Q: The target is a phage gp6-like head-tail connector protein from Lactobacillaceae: MEHDALFEEFKTHIEWEDSMDDSMLDRYLEMARQYVRNATGNETDQLVLMVAAILNDYRVPEKEMATALDSLTPFFIQEVYSNDTVNQSSEA

The starting design is a 94-residue minibinder: SRKKAKAFIKYIFEQAKKFAKAYINLLRRRLKKYGKSASKAFKRAKRRAKLHAEYFKDLFNQATENLLGEPPTEEEEEKWKELFEMIDNVDKEN

Where do they meet?

A: Binder helices 1 and 2 cover a mostly helical site. The target offers nonpolar M50, I54, P74 and F75, along with H13, Y58 and acidic E15, E17, D57 and E62. All structures and binding outcomes here are computed, not measured.

Q: What's the verdict on A to F at position 22 with R to V at position 44? In helix 1, A22 touches target Y58, E64, T67 and A68; in helix 2, R44 meets target E15, E17 and M20.

A: Unfavorable: much weaker predicted binding. V44 loses the E17 salt bridge, and binder R29 loses its bridge to target E62. The bulky F22 may displace its helix.

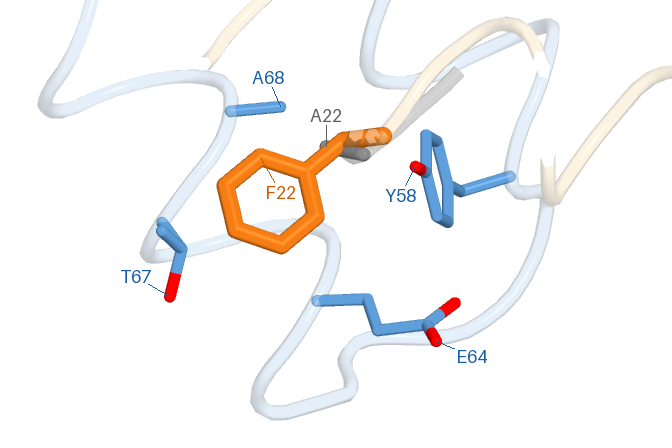
A to F at position 22, with the old side chain gray, the new one orange, and target Y58, E64, T67 and A68 blue. Here and below, any dashes link polar atoms that lie close in one sampled model; only those that persist from model to model count as bonds in the text.

Q: Do Y to H at position 23 and K to L at position 40 make a better or worse binder? Y23 hydrogen-bonds to target D57 and lies against Y58; K40 pairs with target E17.

A: A far worse one, as modelled. H23 bonds to Y58 instead, and L40 makes no lasting contact. Losing both links to acidic residues probably hurts.

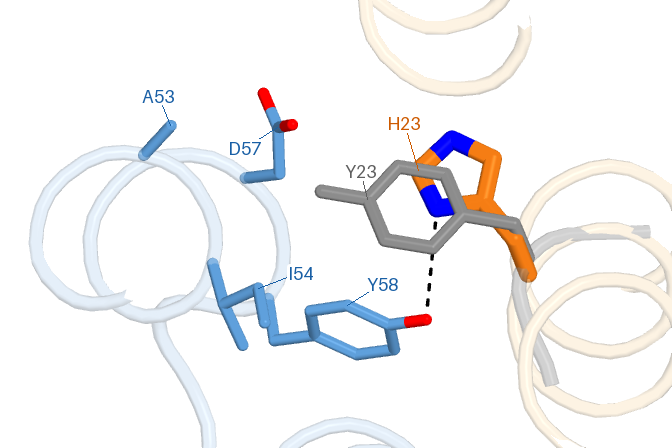
Y to H at position 23, beside target D57 and Y58.

Q: Would F to P at position 19 with F to V at position 56 outcompete the start? F19 grazes target I54, A68 and S71; F56 rests on target S71, L72 and F75.

A: No, it is predicted to lose heavily, and no reliable binding arrangement emerges. Proline may disrupt helix 1, while valine may leave a gap.

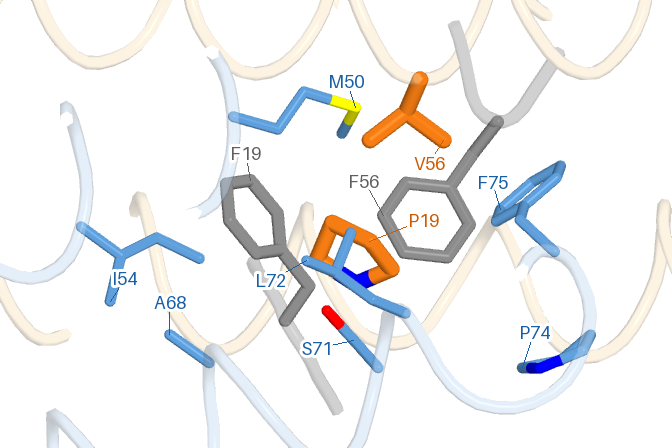
F to P at position 19 and F to V at position 56, near target I54, S71 and F75.

Q: What's the verdict on Y to K at position 23 with H to M at position 52? Y23 contacts target D57 and Y58; H52 hydrogen-bonds to target H13 and touches M50.

A: Much weaker computed binding. K23 forms a salt bridge with D57 and M52 touches M50 and I54, apparently poor compensation for the tyrosine's packing and the H13 bond.

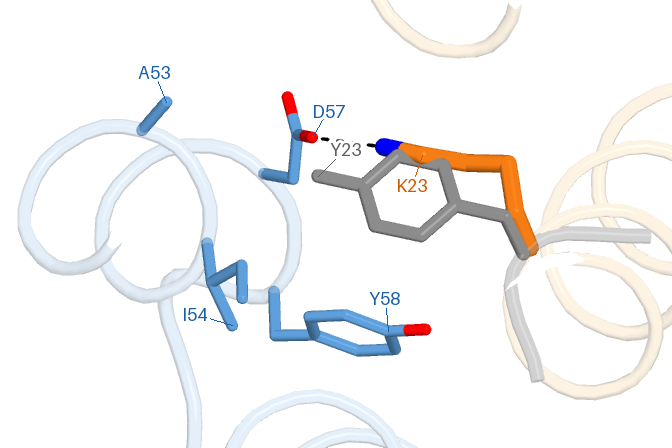
Y to K at position 23, beside target D57 and Y58.

Q: Better or worse with F to I at position 19 and N to L at position 25? F19 brushes target I54, A68 and S71; N25 touches target E64.

A: Far worse, by prediction. I19 meets A68 and L25 keeps E64, while binder Y23 leaves target Y58. These small shifts hardly explain the drop.

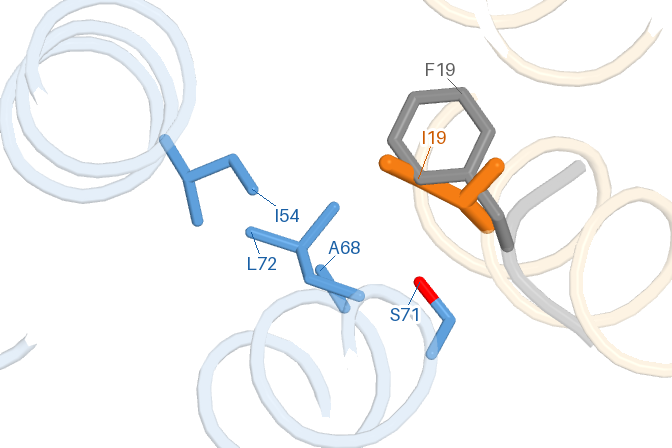
F to I at position 19, near target I54, A68 and S71.

Q: Would Y to N at position 11 with Y to H at position 23 beat the start? Y11 covers target P74; Y23 engages target D57 and Y58.

A: No, it is expected to fall far behind. N11 scarcely reaches P74, and H23 again bonds to Y58 instead of D57. Either lost tyrosine could matter.

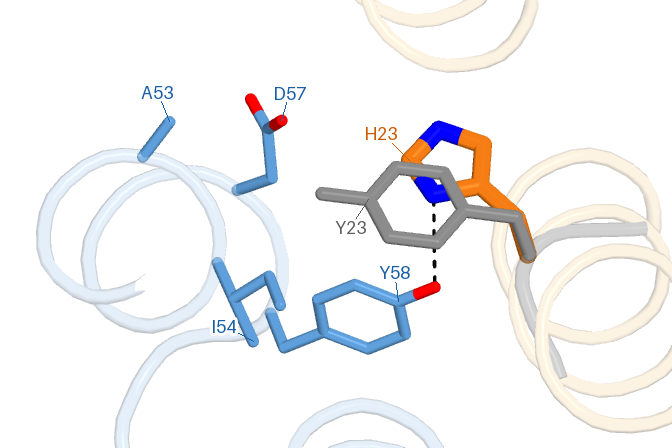
Y to H at position 23, with target I54, D57 and Y58.

Q: What's the verdict on Y to R at position 23 with R to N at position 48? Both old residues engage target D57; R48 also touches target A53 and bonds to I14's backbone.

A: Much weaker predicted binding. R23 pairs with D57, while N48 bonds to target H13. Asparagine seems too short to span I14 and D57.

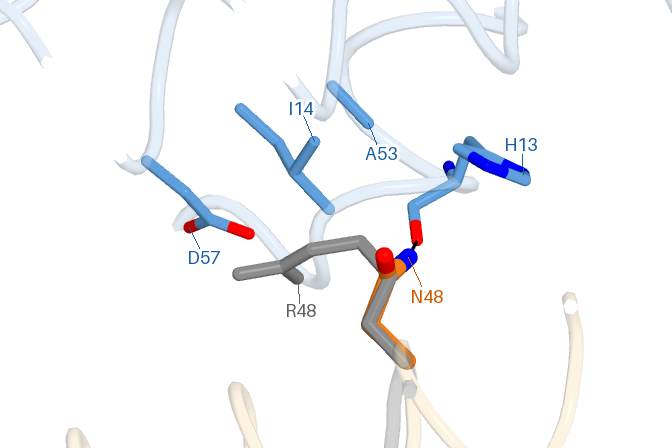
R to N at position 48, among target H13, I14 and D57.

Q: Better or worse with Q to S at position 15 and R to N at position 30? Q15 touches target S71 and P74; R30 bonds to target D57's backbone, near target R59.

A: Better, as modelled, so both replacements carry forward. S15 keeps the same partners, and N30 has no persistent contact. Relieving repulsion from R59 may help, though serine's contribution cannot be separated.

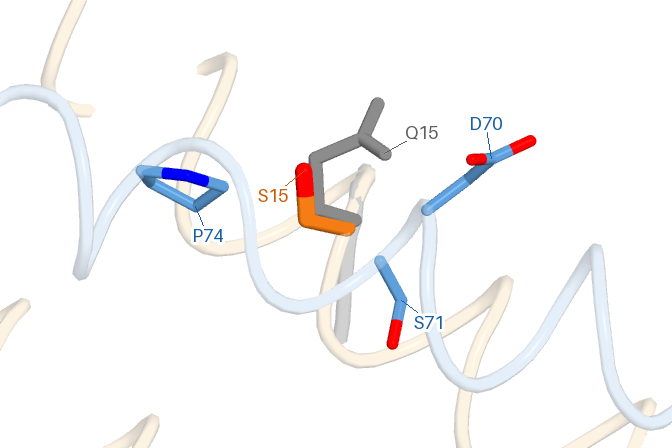
Q to S at position 15, near target D70, S71 and P74.

Q: Would H to I at position 52 with L to F at position 59 outcompete this design? H52 contacts target H13 and M50; L59 lies on target P74, F75 and Q78.

A: No, it is predicted to lose. F59 retains those neighbors, but I52 drops the H13 bond and only grazes M50, the likelier cost.

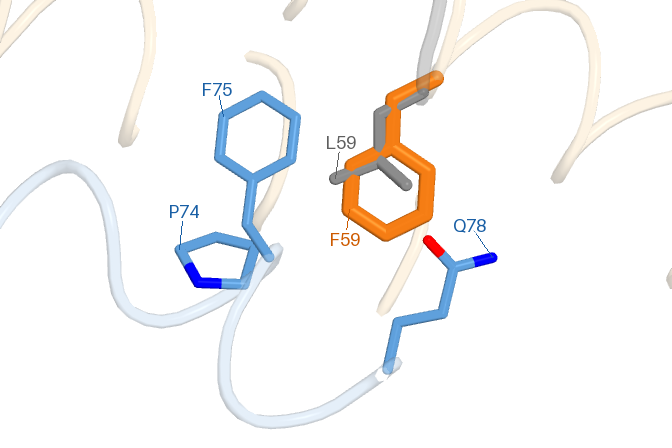
L to F at position 59, against target P74, F75 and Q78.

Q: What's the verdict on R to K at position 29 with F to L at position 56? R29 pairs with target E62; F56 covers target S71, L72 and F75.

A: Much weaker predicted binding. The binder cannot be placed reliably, so contacts cannot explain why such conservative replacements cost so much.

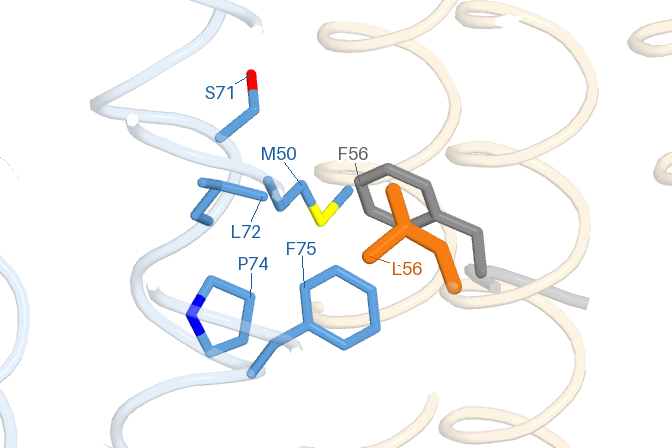
F to L at position 56, near target S71, L72 and F75.

Q: Better or worse with Y to L at position 23 and R to E at position 47? Y23 touches target I54, D57 and Y58; R47 pairs with target E15.

A: Far worse, by prediction, with no dependable arrangement. Leucine's side chain cannot hydrogen-bond to D57, and E47 may repel E15.

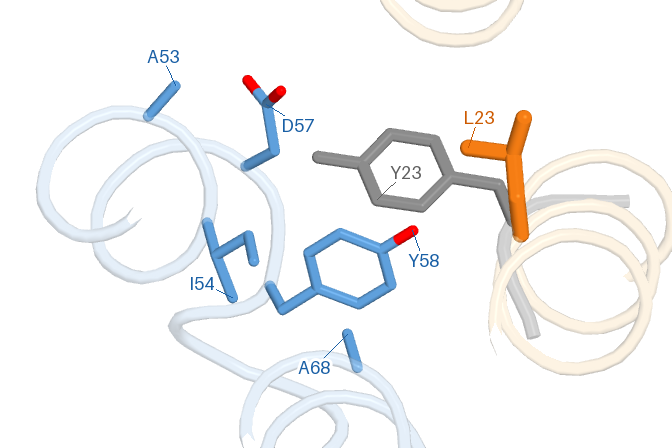
Y to L at position 23, beside target I54, D57 and Y58.

Q: Would I to S at position 12 with L to V at position 26 beat the best design so far? I12 skims target P74; L26 rests on target D57 and Y58.

A: No, its computed binding is far weaker. S12 still skims P74, while V26 touches target Y58, P61 and E64. Binder A22 and R29 lose their polar links, suggesting helix 1 shifts.

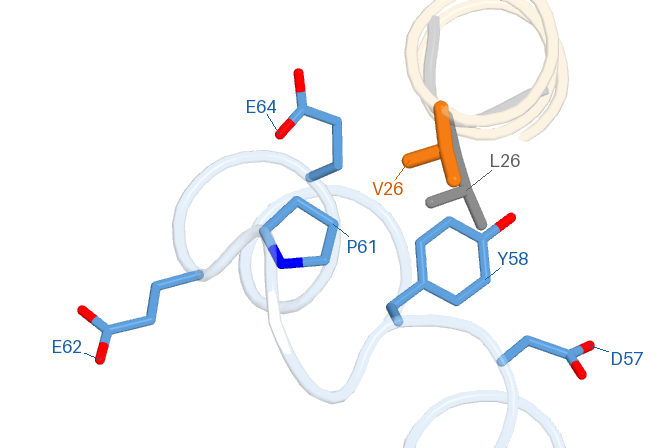
L to V at position 26, near target D57, Y58 and P61.

Q: What's the verdict on R to E at position 48 with F to Y at position 56? R48 links target I14 and D57; F56 meets target S71, L72 and F75.

A: Much weaker predicted binding, with the placement uncertain. E48 probably repels D57, and tyrosine's hydroxyl may fit poorly.

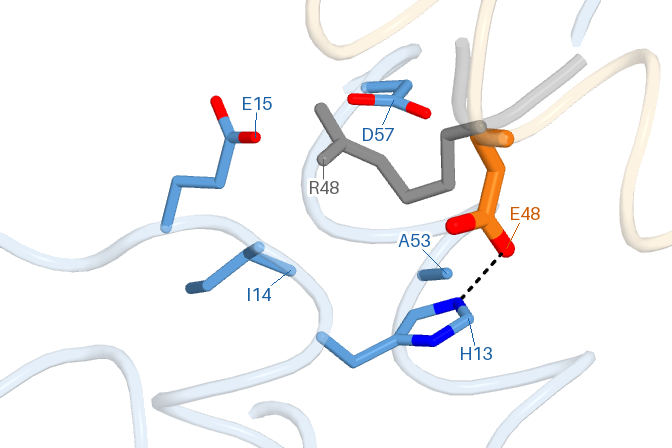
R to E at position 48, near target I14, E15 and D57.

Q: Better or worse with A to M at position 22 and F to Y at position 56? A22 touches target Y58, T67 and A68; F56 meets target S71, L72 and F75.

A: Far worse, as modelled. M22 adds packing against target Y58 and E64, and Y56 bonds to S71 but leaves L72. Crowding may outweigh the added contacts.

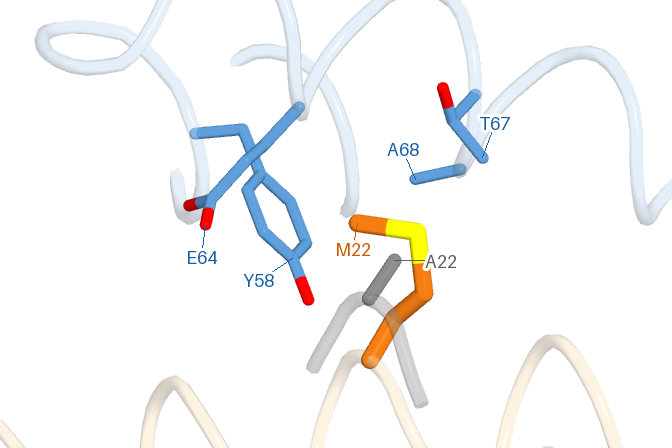
A to M at position 22, among target Y58, E64, T67 and A68.

Q: Would a variant with F to Q at position 19 and Y to S at position 23 come out ahead? F19 brushes target I54, A68 and S71; Y23 contacts target I54, D57 and Y58.

A: No, it is expected to lose badly. Q19 hydrogen-bonds to A68 and S71, and S23 to Y58, but these bonds apparently cannot replace aromatic bulk.

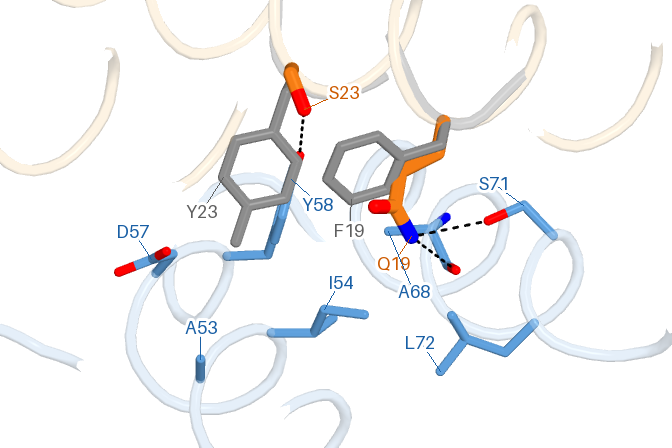
F to Q at position 19 and Y to S at position 23, near target Y58, A68 and S71.

Q: What's the verdict on H to Y at position 52 with Y to R at position 55? H52 contacts target H13 and M50; Y55 touches target Q46, M50 and F75.

A: Favorable: stronger predicted binding, and both carry forward. Y52 keeps the H13 bond, adds one to M50's backbone and nestles against H13, M50 and I54. R55 retains M50 and F75, while binder R48 moves its backbone partner from target I14 to H13. Tyrosine's combined packing and bonding may explain the gain, though no variant isolates it.

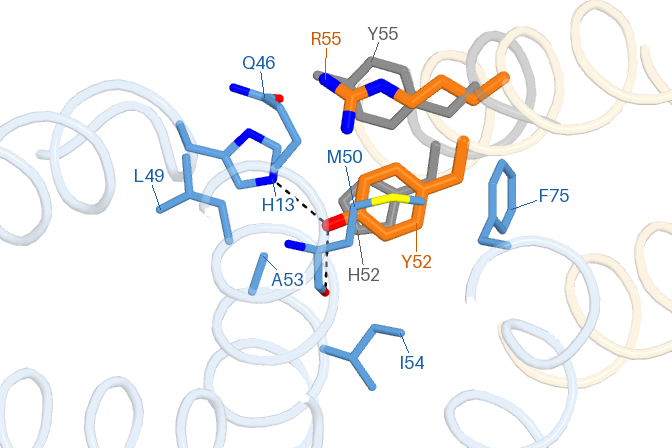
H to Y at position 52 and Y to R at position 55, near target H13, M50, I54 and F75.

Q: Better or worse with A to L at position 22 and L to H at position 26? A22 contacts target Y58, T67 and A68; L26 lies against target D57 and Y58.

A: Far worse than the best design so far, by prediction. H26 bonds to D57's backbone, but L22 loses the backbone bond to Y58, and binder R29 leaves target E62. Crowding again seems plausible.

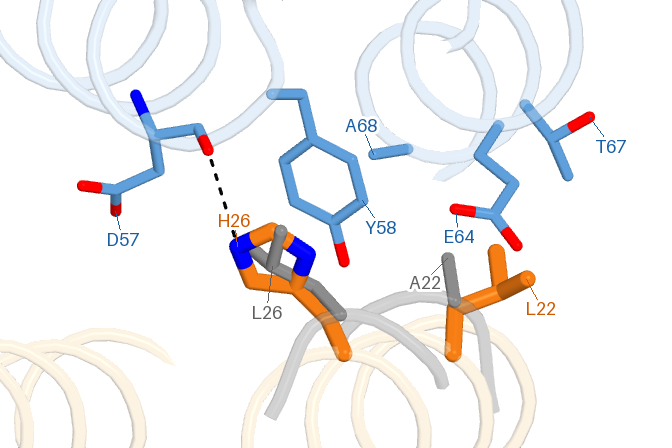
A to L at position 22 and L to H at position 26, near target D57, Y58 and A68.

Q: Would F to L at position 8 with L to A at position 59 win out? F8 covers target P74 and I77; L59 meets target P74, F75 and Q78.

A: No, weaker binding is expected. L8 makes no stable contact and A59 only brushes F75, probably leaving this nonpolar patch underfilled.

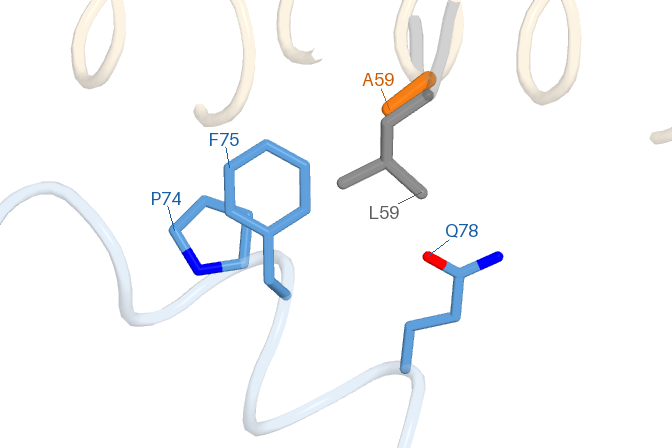
L to A at position 59, beside target P74, F75 and Q78.

Q: What's the verdict on F to W at position 8 with F to Y at position 19? F8 touches target P74 and I77; F19 grazes target I54, A68 and S71.

A: Much weaker modelled binding. W8 keeps its partners and Y19 presses on I54, but binder Y23 loses I54, and binder R48 loses packing against target A53 and D57. The added hydroxyl may disturb its neighbors.

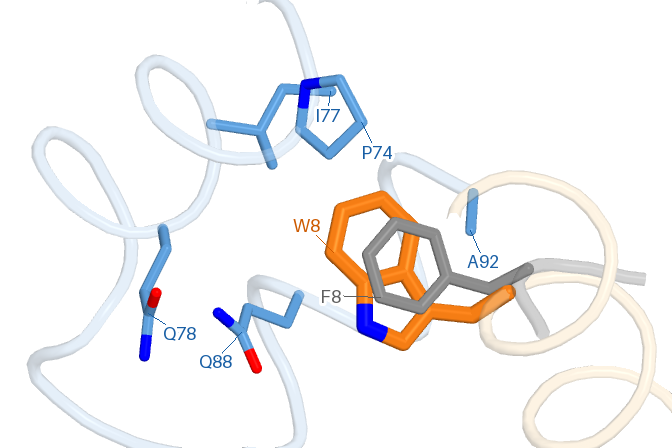
F to W at position 8, near target P74 and I77.

Q: Which design is best overall?

A: The one with Q to S at position 15, R to N at position 30, H to Y at position 52 and Y to R at position 55. It has a confidently modelled interface and far better predicted binding than the start: SRKKAKAFIKYIFESAKKFAKAYINLLRRNLKKYGKSASKAFKRAKRRAKLYAERFKDLFNQATENLLGEPPTEEEEEKWKELFEMIDNVDKEN

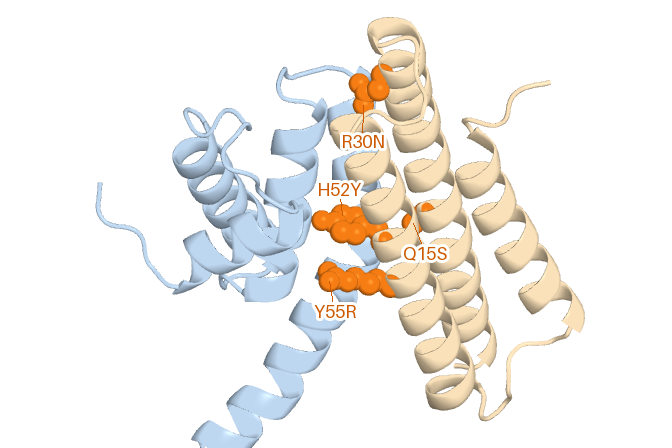
The final complex, with the target pale blue, the binder pale orange and the changed side chains as orange spheres.

Q: What does this target want from a binder?

A: The predictions favor nonpolar cover from binder F8, Y11, F56 and L59 around target P74 and F75. They also favor tyrosines at positions 23 and 52, which pack while hydrogen-bonding to target D57 and H13, respectively. Positive side chains at binder positions 29, 40, 44, 47 and 48 meet the target's acids, while a neutral one seems preferable at 30, near target R59.

Small residues at binder positions 15 and 22, phenylalanine at 19 and leucine at 26 complete the favored pattern. The predictions discourage bulk at 22, acids at 47 or 48, and trading aromatic packing for polar contacts alone. Since the replacements come in pairs, each single-position preference remains an inference.